# Minibinder designs against RNA polymerase subunit sigma-24

The target is RNA polymerase subunit sigma-24 from Actinomycetota.

Target sequence: MAQIEGLVERLYRERYVGFRNALAPVVGSREAAHDVVQEAFANALAEVGKLRRAESLAPWVWQIALRIALRQRRRGMEIEIPADLSILDEERDPALAAAVRSLPPQRRLVLFLRYYADFTYGEIAEALGIAEGTVAATLSQAHAALLDQLISEEVAR

Starting binder sequence: METLEELVRRFFESEGDEALEIIEELEERLDEVDPESEEAKQLVNALVALVGFYRFFGGSAASR

Modelled complex:
């Protein structure tokens, strides 16, 4: 359908930044993530006729992008942390970075997904196999813990 | 077959090769499902979450 090509264009305009931000840690930079997203959308346009349902477009393009990103990641998970992409800017706010790193892994993951990768509560729930209420509770607990730690440090100065 | 929640829990309890094997298991599942299914959507989001977390924080257990 000619309308489905218009849907791909609309998806790009609406989701490009979110896709790039979510893939940047996977590939190691925003610049590399940009290239991955561009290639994914080009492939999607070329093959959009294979799609059976319009509502599957976003996850289908996302799957293409992930496959490209994982190909680039290949050599295992030996990590250079992408400092440019970290919400943990230790040079600018070392107290916040330390507070986030002190949280239990589940709280850190949910903060990362919500605020860096721009996942909705529903998307986080799906990714982790948990209920949305659990996502909300985990975020609330993370915010409270960060606030308490940062307030305590401010008072102790 | 482990559920997604069970795999995610194991990922955070593991280190090194086991965490990477869990990511490979998810990749294999993604290759086997209908790309238009809800399961494919869940697997893609899970892979971004776990791979992104691993690279962003430098590991799966993330410095206990």
């Amino acid at each position: 359908m000619a309308q489905i090509e218009g849907l791909v264009e609309r998806l790009y305009r609406e989701r490009y930044v979110g896709f790039r931000n979510a893939l940047a840690p996977v590939v190691g930079s925003r610049e590399a993530a940009h290239d991955v997203v561009q290639e994914a959308f080009a492939n999607a346009l070329a093959e959009v006729g294979k799609l059976r349902r319009a509502e599957s477009l976003a996850p289908w393009v996302w799957q293409i992008a992930l496959r490209i990103a994982l190909r680039q990641r290949r050599r295992g998970m030996e990590i250079e942390i992408p400092a440019d992409l970290s919400i943990l800017d230790e040079e600018r706010d070392p107290a916040l970075a330390a507070a986030v790193r002190s949280l239990p892994p589940q709280r850190r993951l949910v903060l990362f997904l919500r605020y860096y990768a721009d996942f909705t509560y529903g998307e986080i729930a799906e990714a982790l196999g948990i209920a949305e209420g659990t996502v909300a509770a985990t975020l609330s607990q993370a915010h409270a813990a960060l606030l308490d730690q940062l307030i305590s440090e401010e008072v102790a100065r | 077959m482990e559920t997604l929640e069970e795999l995610v829990r194991r990922f955070f309890e593991s280190e090194g090769d086991e965490a990477l094997e869990i990511i490979e298991e998810l990749e294999e599942r993604l290759d086997e499902v209908d790309p238009e299914s809800e399961e494919a959507k869940q697997l893609v989001n899970a892979l971004v979450a776990l791979v992104g977390f691993y690279r962003f924080f430098g590991g799966s257990a993330a410095s206990r």

Every structure and effect described here is predicted, and none comes from a binding measurement.

## Design 1: L to I at position 30

This swap is predicted to diminish binding relative to the starting design, the initial running best. Binder L30, in helix 2, only grazes target Q63 and R67, yet the variant has no reliable placement. Isoleucine's branch near the backbone may suit the helix less well.

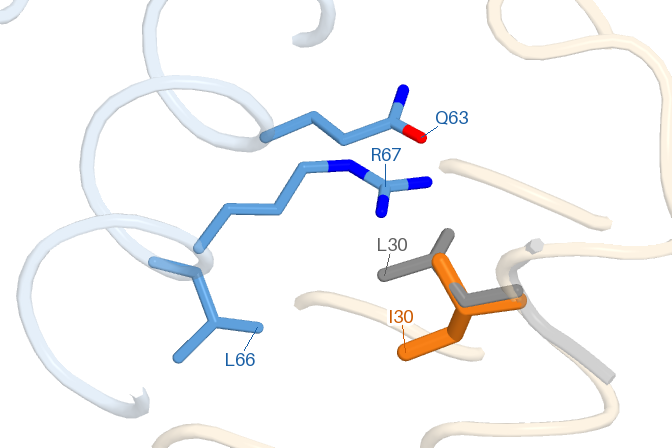
L to I at position 30, overlaid on the earlier pose near target Q63 and R67, with the old side chain gray, the new orange and target residues blue. Here and below, any dashes link polar atoms that lie close in one sampled model; only those that persist from model to model count as bonds in the text.

## Design 2: A to Y at position 49, R to L at 55, F to P at 57

The design comes out behind in the prediction, with its docking uncertain. In the running best, these helix 3 residues meet target L113 (position 49), the P25 and V26 backbone (55), and L88, R108 and F112 (57). Tyrosine could crowd its site, leucine lacks arginine's hydrogen bonding, and proline could distort the helix.

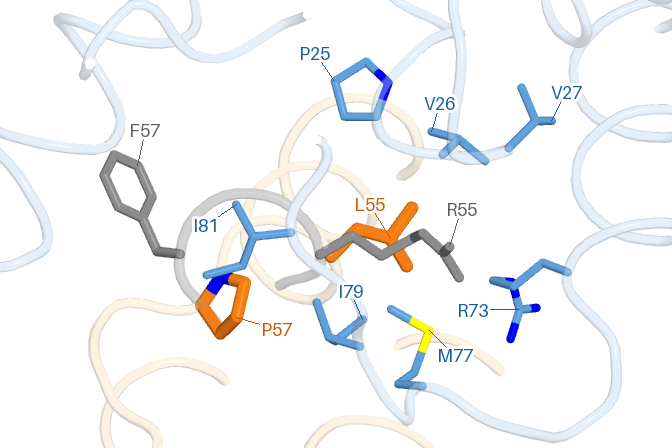
R to L at position 55 and F to P at 57, overlaid on the earlier pose near target P25, V26 and I79.

## Design 3: E to Q at position 5, V to E at 8, A to R at 62

A weaker binder is expected, and no dependable pose emerges. Binder E5 and V8, in helix 1, rest against target I130 and L128, while the tail's A62 skims target R108. Charge beside a leucine, or an arginine beside another, could be responsible.

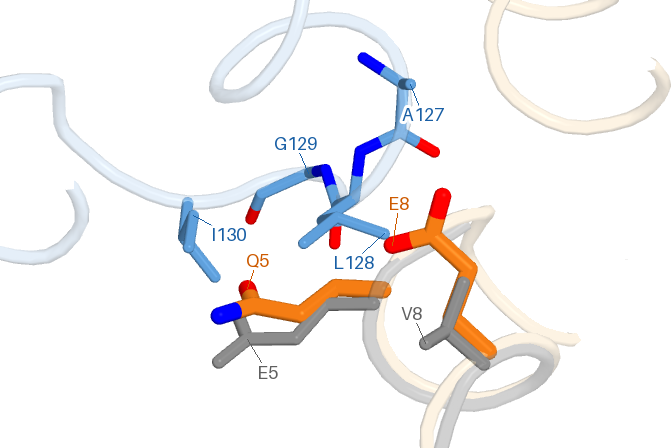
E to Q at position 5 and V to E at 8, overlaid on the earlier pose near target L128 and I130.

## Design 4: E to D at position 36, E to H at 38, Q to R at 42

These swaps are expected to hurt, leaving the complex poorly defined. Binder loop residue E36 forms salt bridges with target R52 and R53 and a hydrogen bond with S56, a network that shorter aspartate may not reach. The other swaps lie near target E126, and their share is unknown.

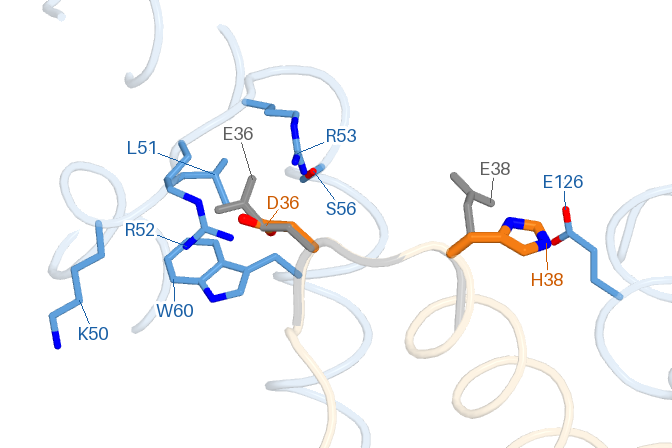
E to D at position 36 and E to H at 38, overlaid on the earlier pose near target R52, R53 and E126.

## Design 5: E to D at position 27, D to E at 31, G to I at 52

The prediction puts this design behind, without a trustworthy pose. Binder E27 and D31, in helix 2, pair with target R73 and R67, and the swaps keep their charge but alter their reach. Binder G52 lies close to target P25, V26 and F112, where isoleucine may not fit.

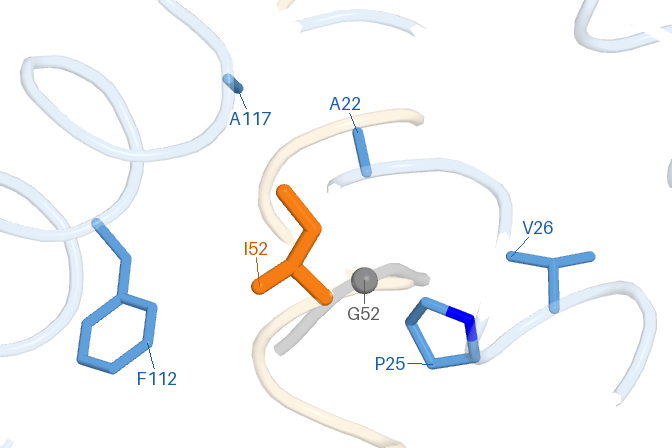
G to I at position 52, with target P25, V26 and F112.

## Design 6: D to E at position 31, V to L at 51, Y to W at 54

Predicted binding is about unchanged, so the running best stays. Binder L51 keeps target V26 and trades M77 for L70, while W54 only brushes M77. Position 31 loses its salt bridge to target R67, and binder N45 its hydrogen bond to target W62, suggesting that neither is essential.

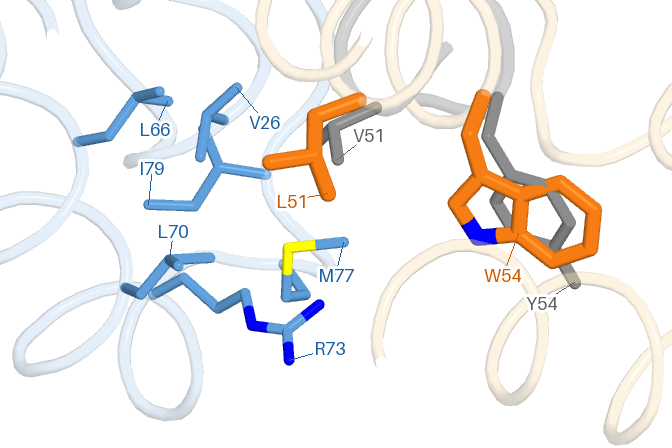
V to L at position 51 and Y to W at 54, with target V26, L70 and M77.

## Design 7: V to E at position 48

Glutamate here is predicted to diminish binding. Binder V48, in helix 3, nestles among target A22, W62, L66 and F119, whereas the variant cannot be placed with confidence. Burying a charge in this hydrophobic pocket is the likely cost.

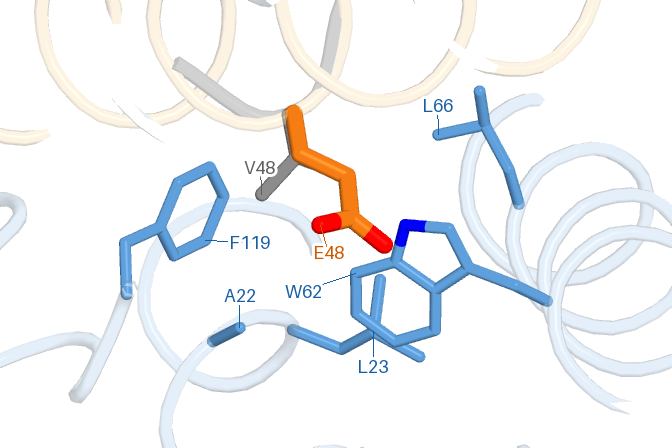
V to E at position 48, overlaid on the earlier pose near target A22, W62, L66 and F119.

## Design 8: E to M at position 36, E to R at 38, N to D at 45

This design is expected to be a weaker binder, and its position is unresolved. Methionine cannot reproduce binder E36's salt bridges, and aspartate brings charge to where binder N45 meets target W62 and A127. Either could outweigh any benefit of arginine near target E126.

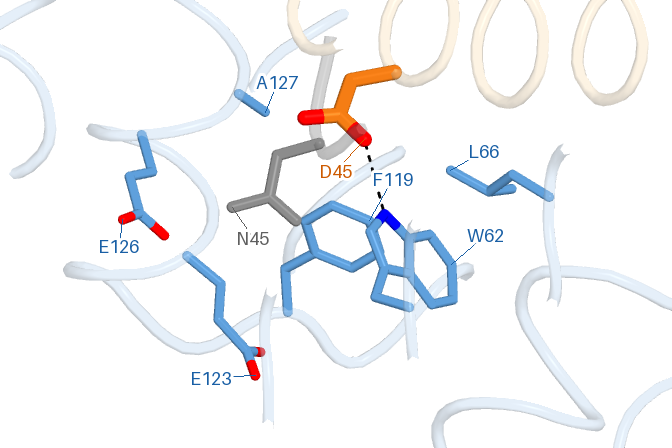
N to D at position 45, with target W62, E126 and A127.

## Design 9: F to M at position 12, P to A at 35, F to R at 53

Together these swaps are expected to hurt, and no convincing complex forms in the model. Binder F12 and F53 both cover target P105 and L109, while loop residue P35 makes only glancing contact. Arginine at 53 would replace a nonpolar ring and might repel target R108.

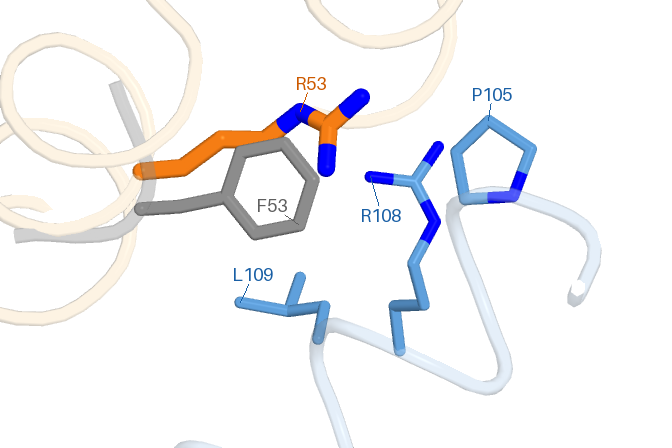
F to R at position 53, overlaid on the earlier pose near target P105, R108 and L109.

## Design 10: E to D at position 38

The design comes out level in the prediction and is not kept. Shortening this helix 3 side chain removes a close approach to the like-charged target E126, and binder Q42 and F56 gain contacts with target E126 and L85. The repulsion appears to matter little.

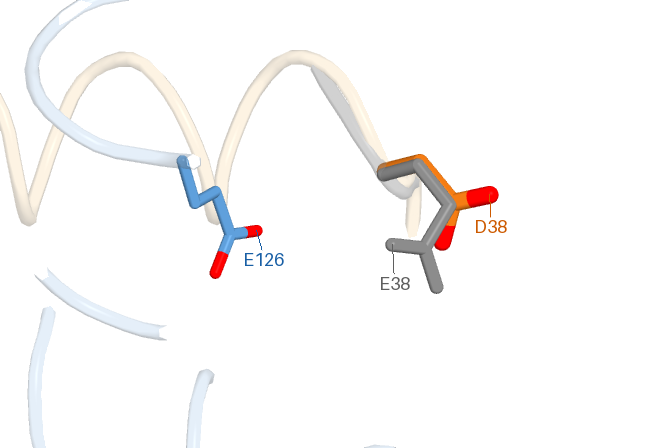
E to D at position 38, with target E126.

## Design 11: L to V at position 30, V to I at 51, G to V at 52

Binding is predicted to diminish, with no secure docking. Binder V51 touches target V26 and M77, and G52 sits close by. All three new residues branch near the backbone, which may strain the helices or, at 52, crowd the target.

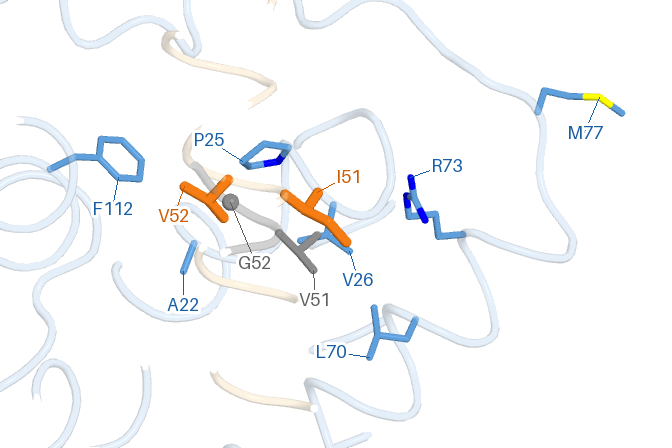
V to I at position 51 and G to V at 52, with target V26, M77 and F112.

## Design 12: G to F at position 58

The swap is expected to hurt, and the pose becomes doubtful. Binder G58, just beyond helix 3, lightly touches target I79 and I81. A ring may lack room there, or the turn may need glycine's flexibility.

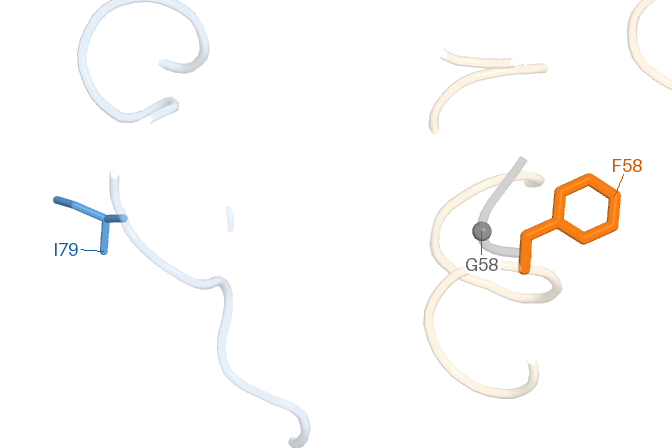
G to F at position 58, with target I79.

## Design 13: V to I at position 8, A to G at 46, F to Q at 53

This combination comes out behind in the prediction and lacks a credible pose. Binder V8 and A46 lie against target L128 and A127. Glycine may loosen helix 3, and glutamine at 53, like arginine earlier, gives up the aromatic cover for target P105 and L109.

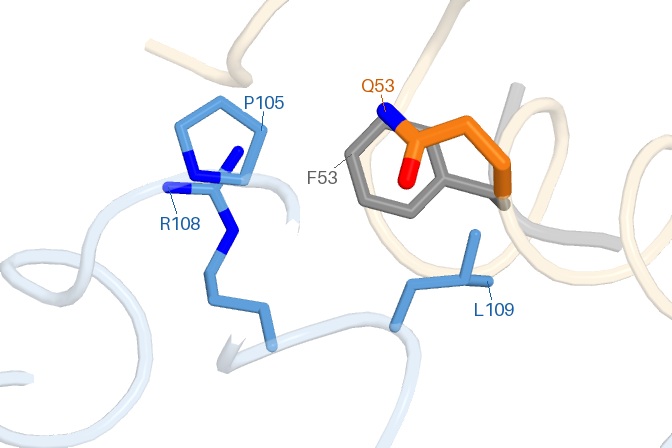
F to Q at position 53, with target P105, R108 and L109.

## Design 14: V to T at position 44

Threonine is predicted to boost binding greatly, and this design becomes the running best. Binder T44, in helix 3, touches the same target residues as valine: W62, Q63 and L66. A hydroxyl may suit the neighboring glutamine, but the contacts do not explain so large a gain.

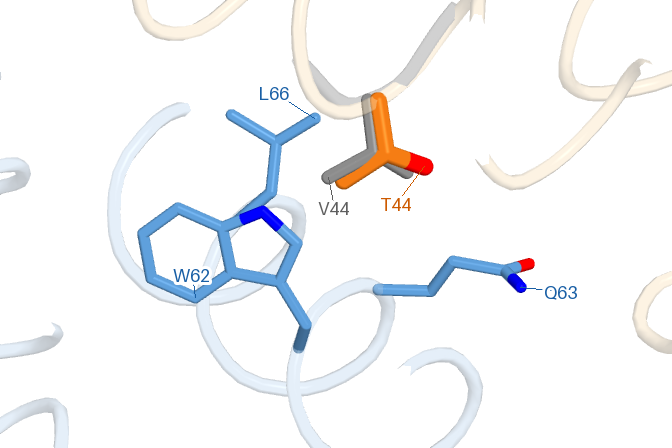
V to T at position 44, with target W62, Q63 and L66.

## Design 15: R to Y at position 55

A stronger binder is expected, and the swap joins T44 in the running best. Binder Y55 keeps arginine's packing against target P25, V26 and R73 but loses the hydrogen bond to V26's backbone. A neutral ring probably suits this nonpolar patch beside a positive charge. Elsewhere, binder T44 gains a hydrogen bond to target Q63, while binder E27 loses its salt bridge to target R73.

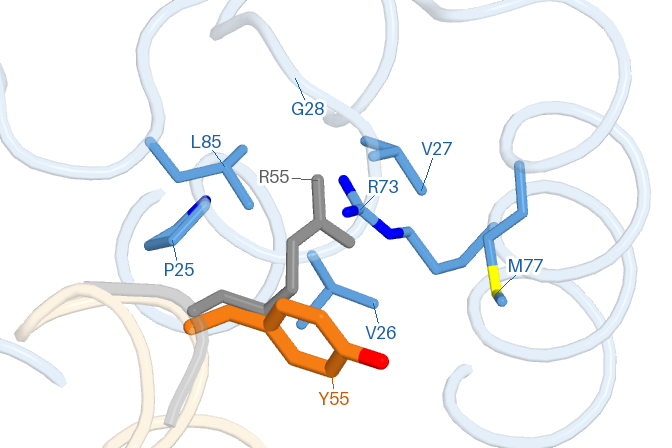
R to Y at position 55, with target P25, V26 and R73.

## Design 16: F to L at position 12, N to F at 45, G to A at 52

These swaps are expected to help, and all three enter the running best. Binder F45 gives up a hydrogen bond to target E126 but adds W62 and E123 to its packing against F119 and A127. Binder A52 settles against target A22 and F112, which glycine only grazed, and binder L12 adds target Q106 to P105 and L109. Fuller packing plausibly explains the gain, though no single swap can be credited.

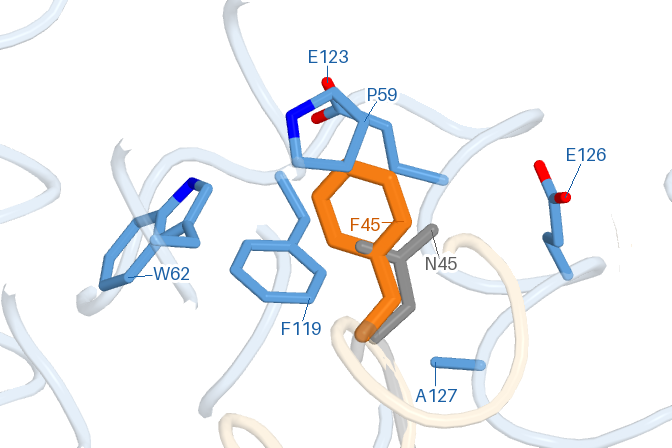
N to F at position 45, with target W62, F119, E123 and A127.

## Design 17: V to T at position 48, S to E at 60, A to V at 61

Predicted binding holds roughly steady, and the swaps are not carried forward. Binder T48 sits more loosely against target W62 and F119, and binder T44 loses its hydrogen bond to target Q63. New backbone hydrogen bonds from tail positions 60 and 61 to target R108 may compensate.

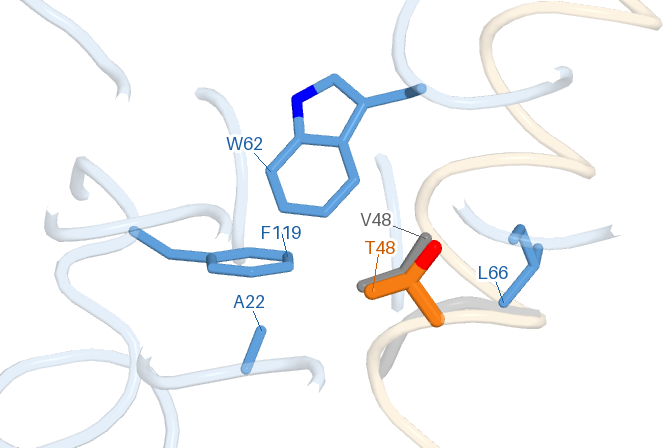
V to T at position 48, with target W62 and F119.

## The final design and what the target favors

Design 16 is the overall best, carrying L12, T44, F45, A52 and Y55. It is predicted to bind far better than the start, with a confidently modelled interface.

Final binder sequence: METLEELVRRFLESEGDEALEIIEELEERLDEVDPESEEAKQLTFALVALVAFYYFFGGSAASR

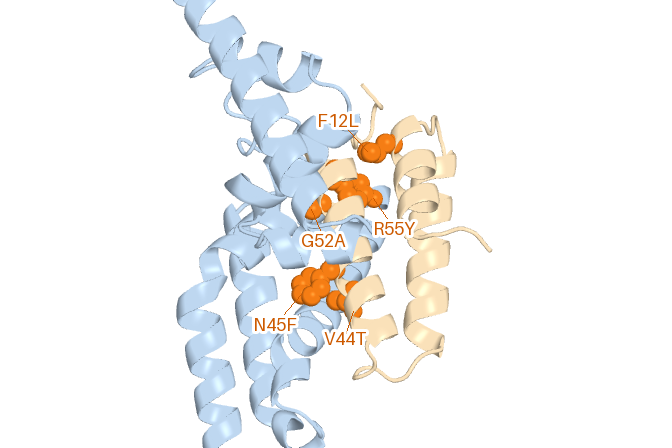
The whole final complex, with the target pale blue, the binder pale orange and side chains that differ from the start as orange spheres.

The predictions favor a largely nonpolar helix 3 as the core of the interface. The clearest preferences, each tested alone, are threonine at binder position 44 beside target Q63, tyrosine at 55 against target P25 and V26, and valine over glutamate at 48 against target W62 and F119. Phenylalanine at 45, alanine at 52 and leucine at 12 are favored as a group.

Less directly, the predictions support keeping binder F53, F56 and F57 around target F112, nonpolar helix 1 residues against target L128, and binder E36 beside target R52 and R53. They argue against charge at 48, isoleucine at 30 and phenylalanine at 58. Branched residues at 52 and polar ones at 53 also look unfavorable, although these appear only alongside other swaps.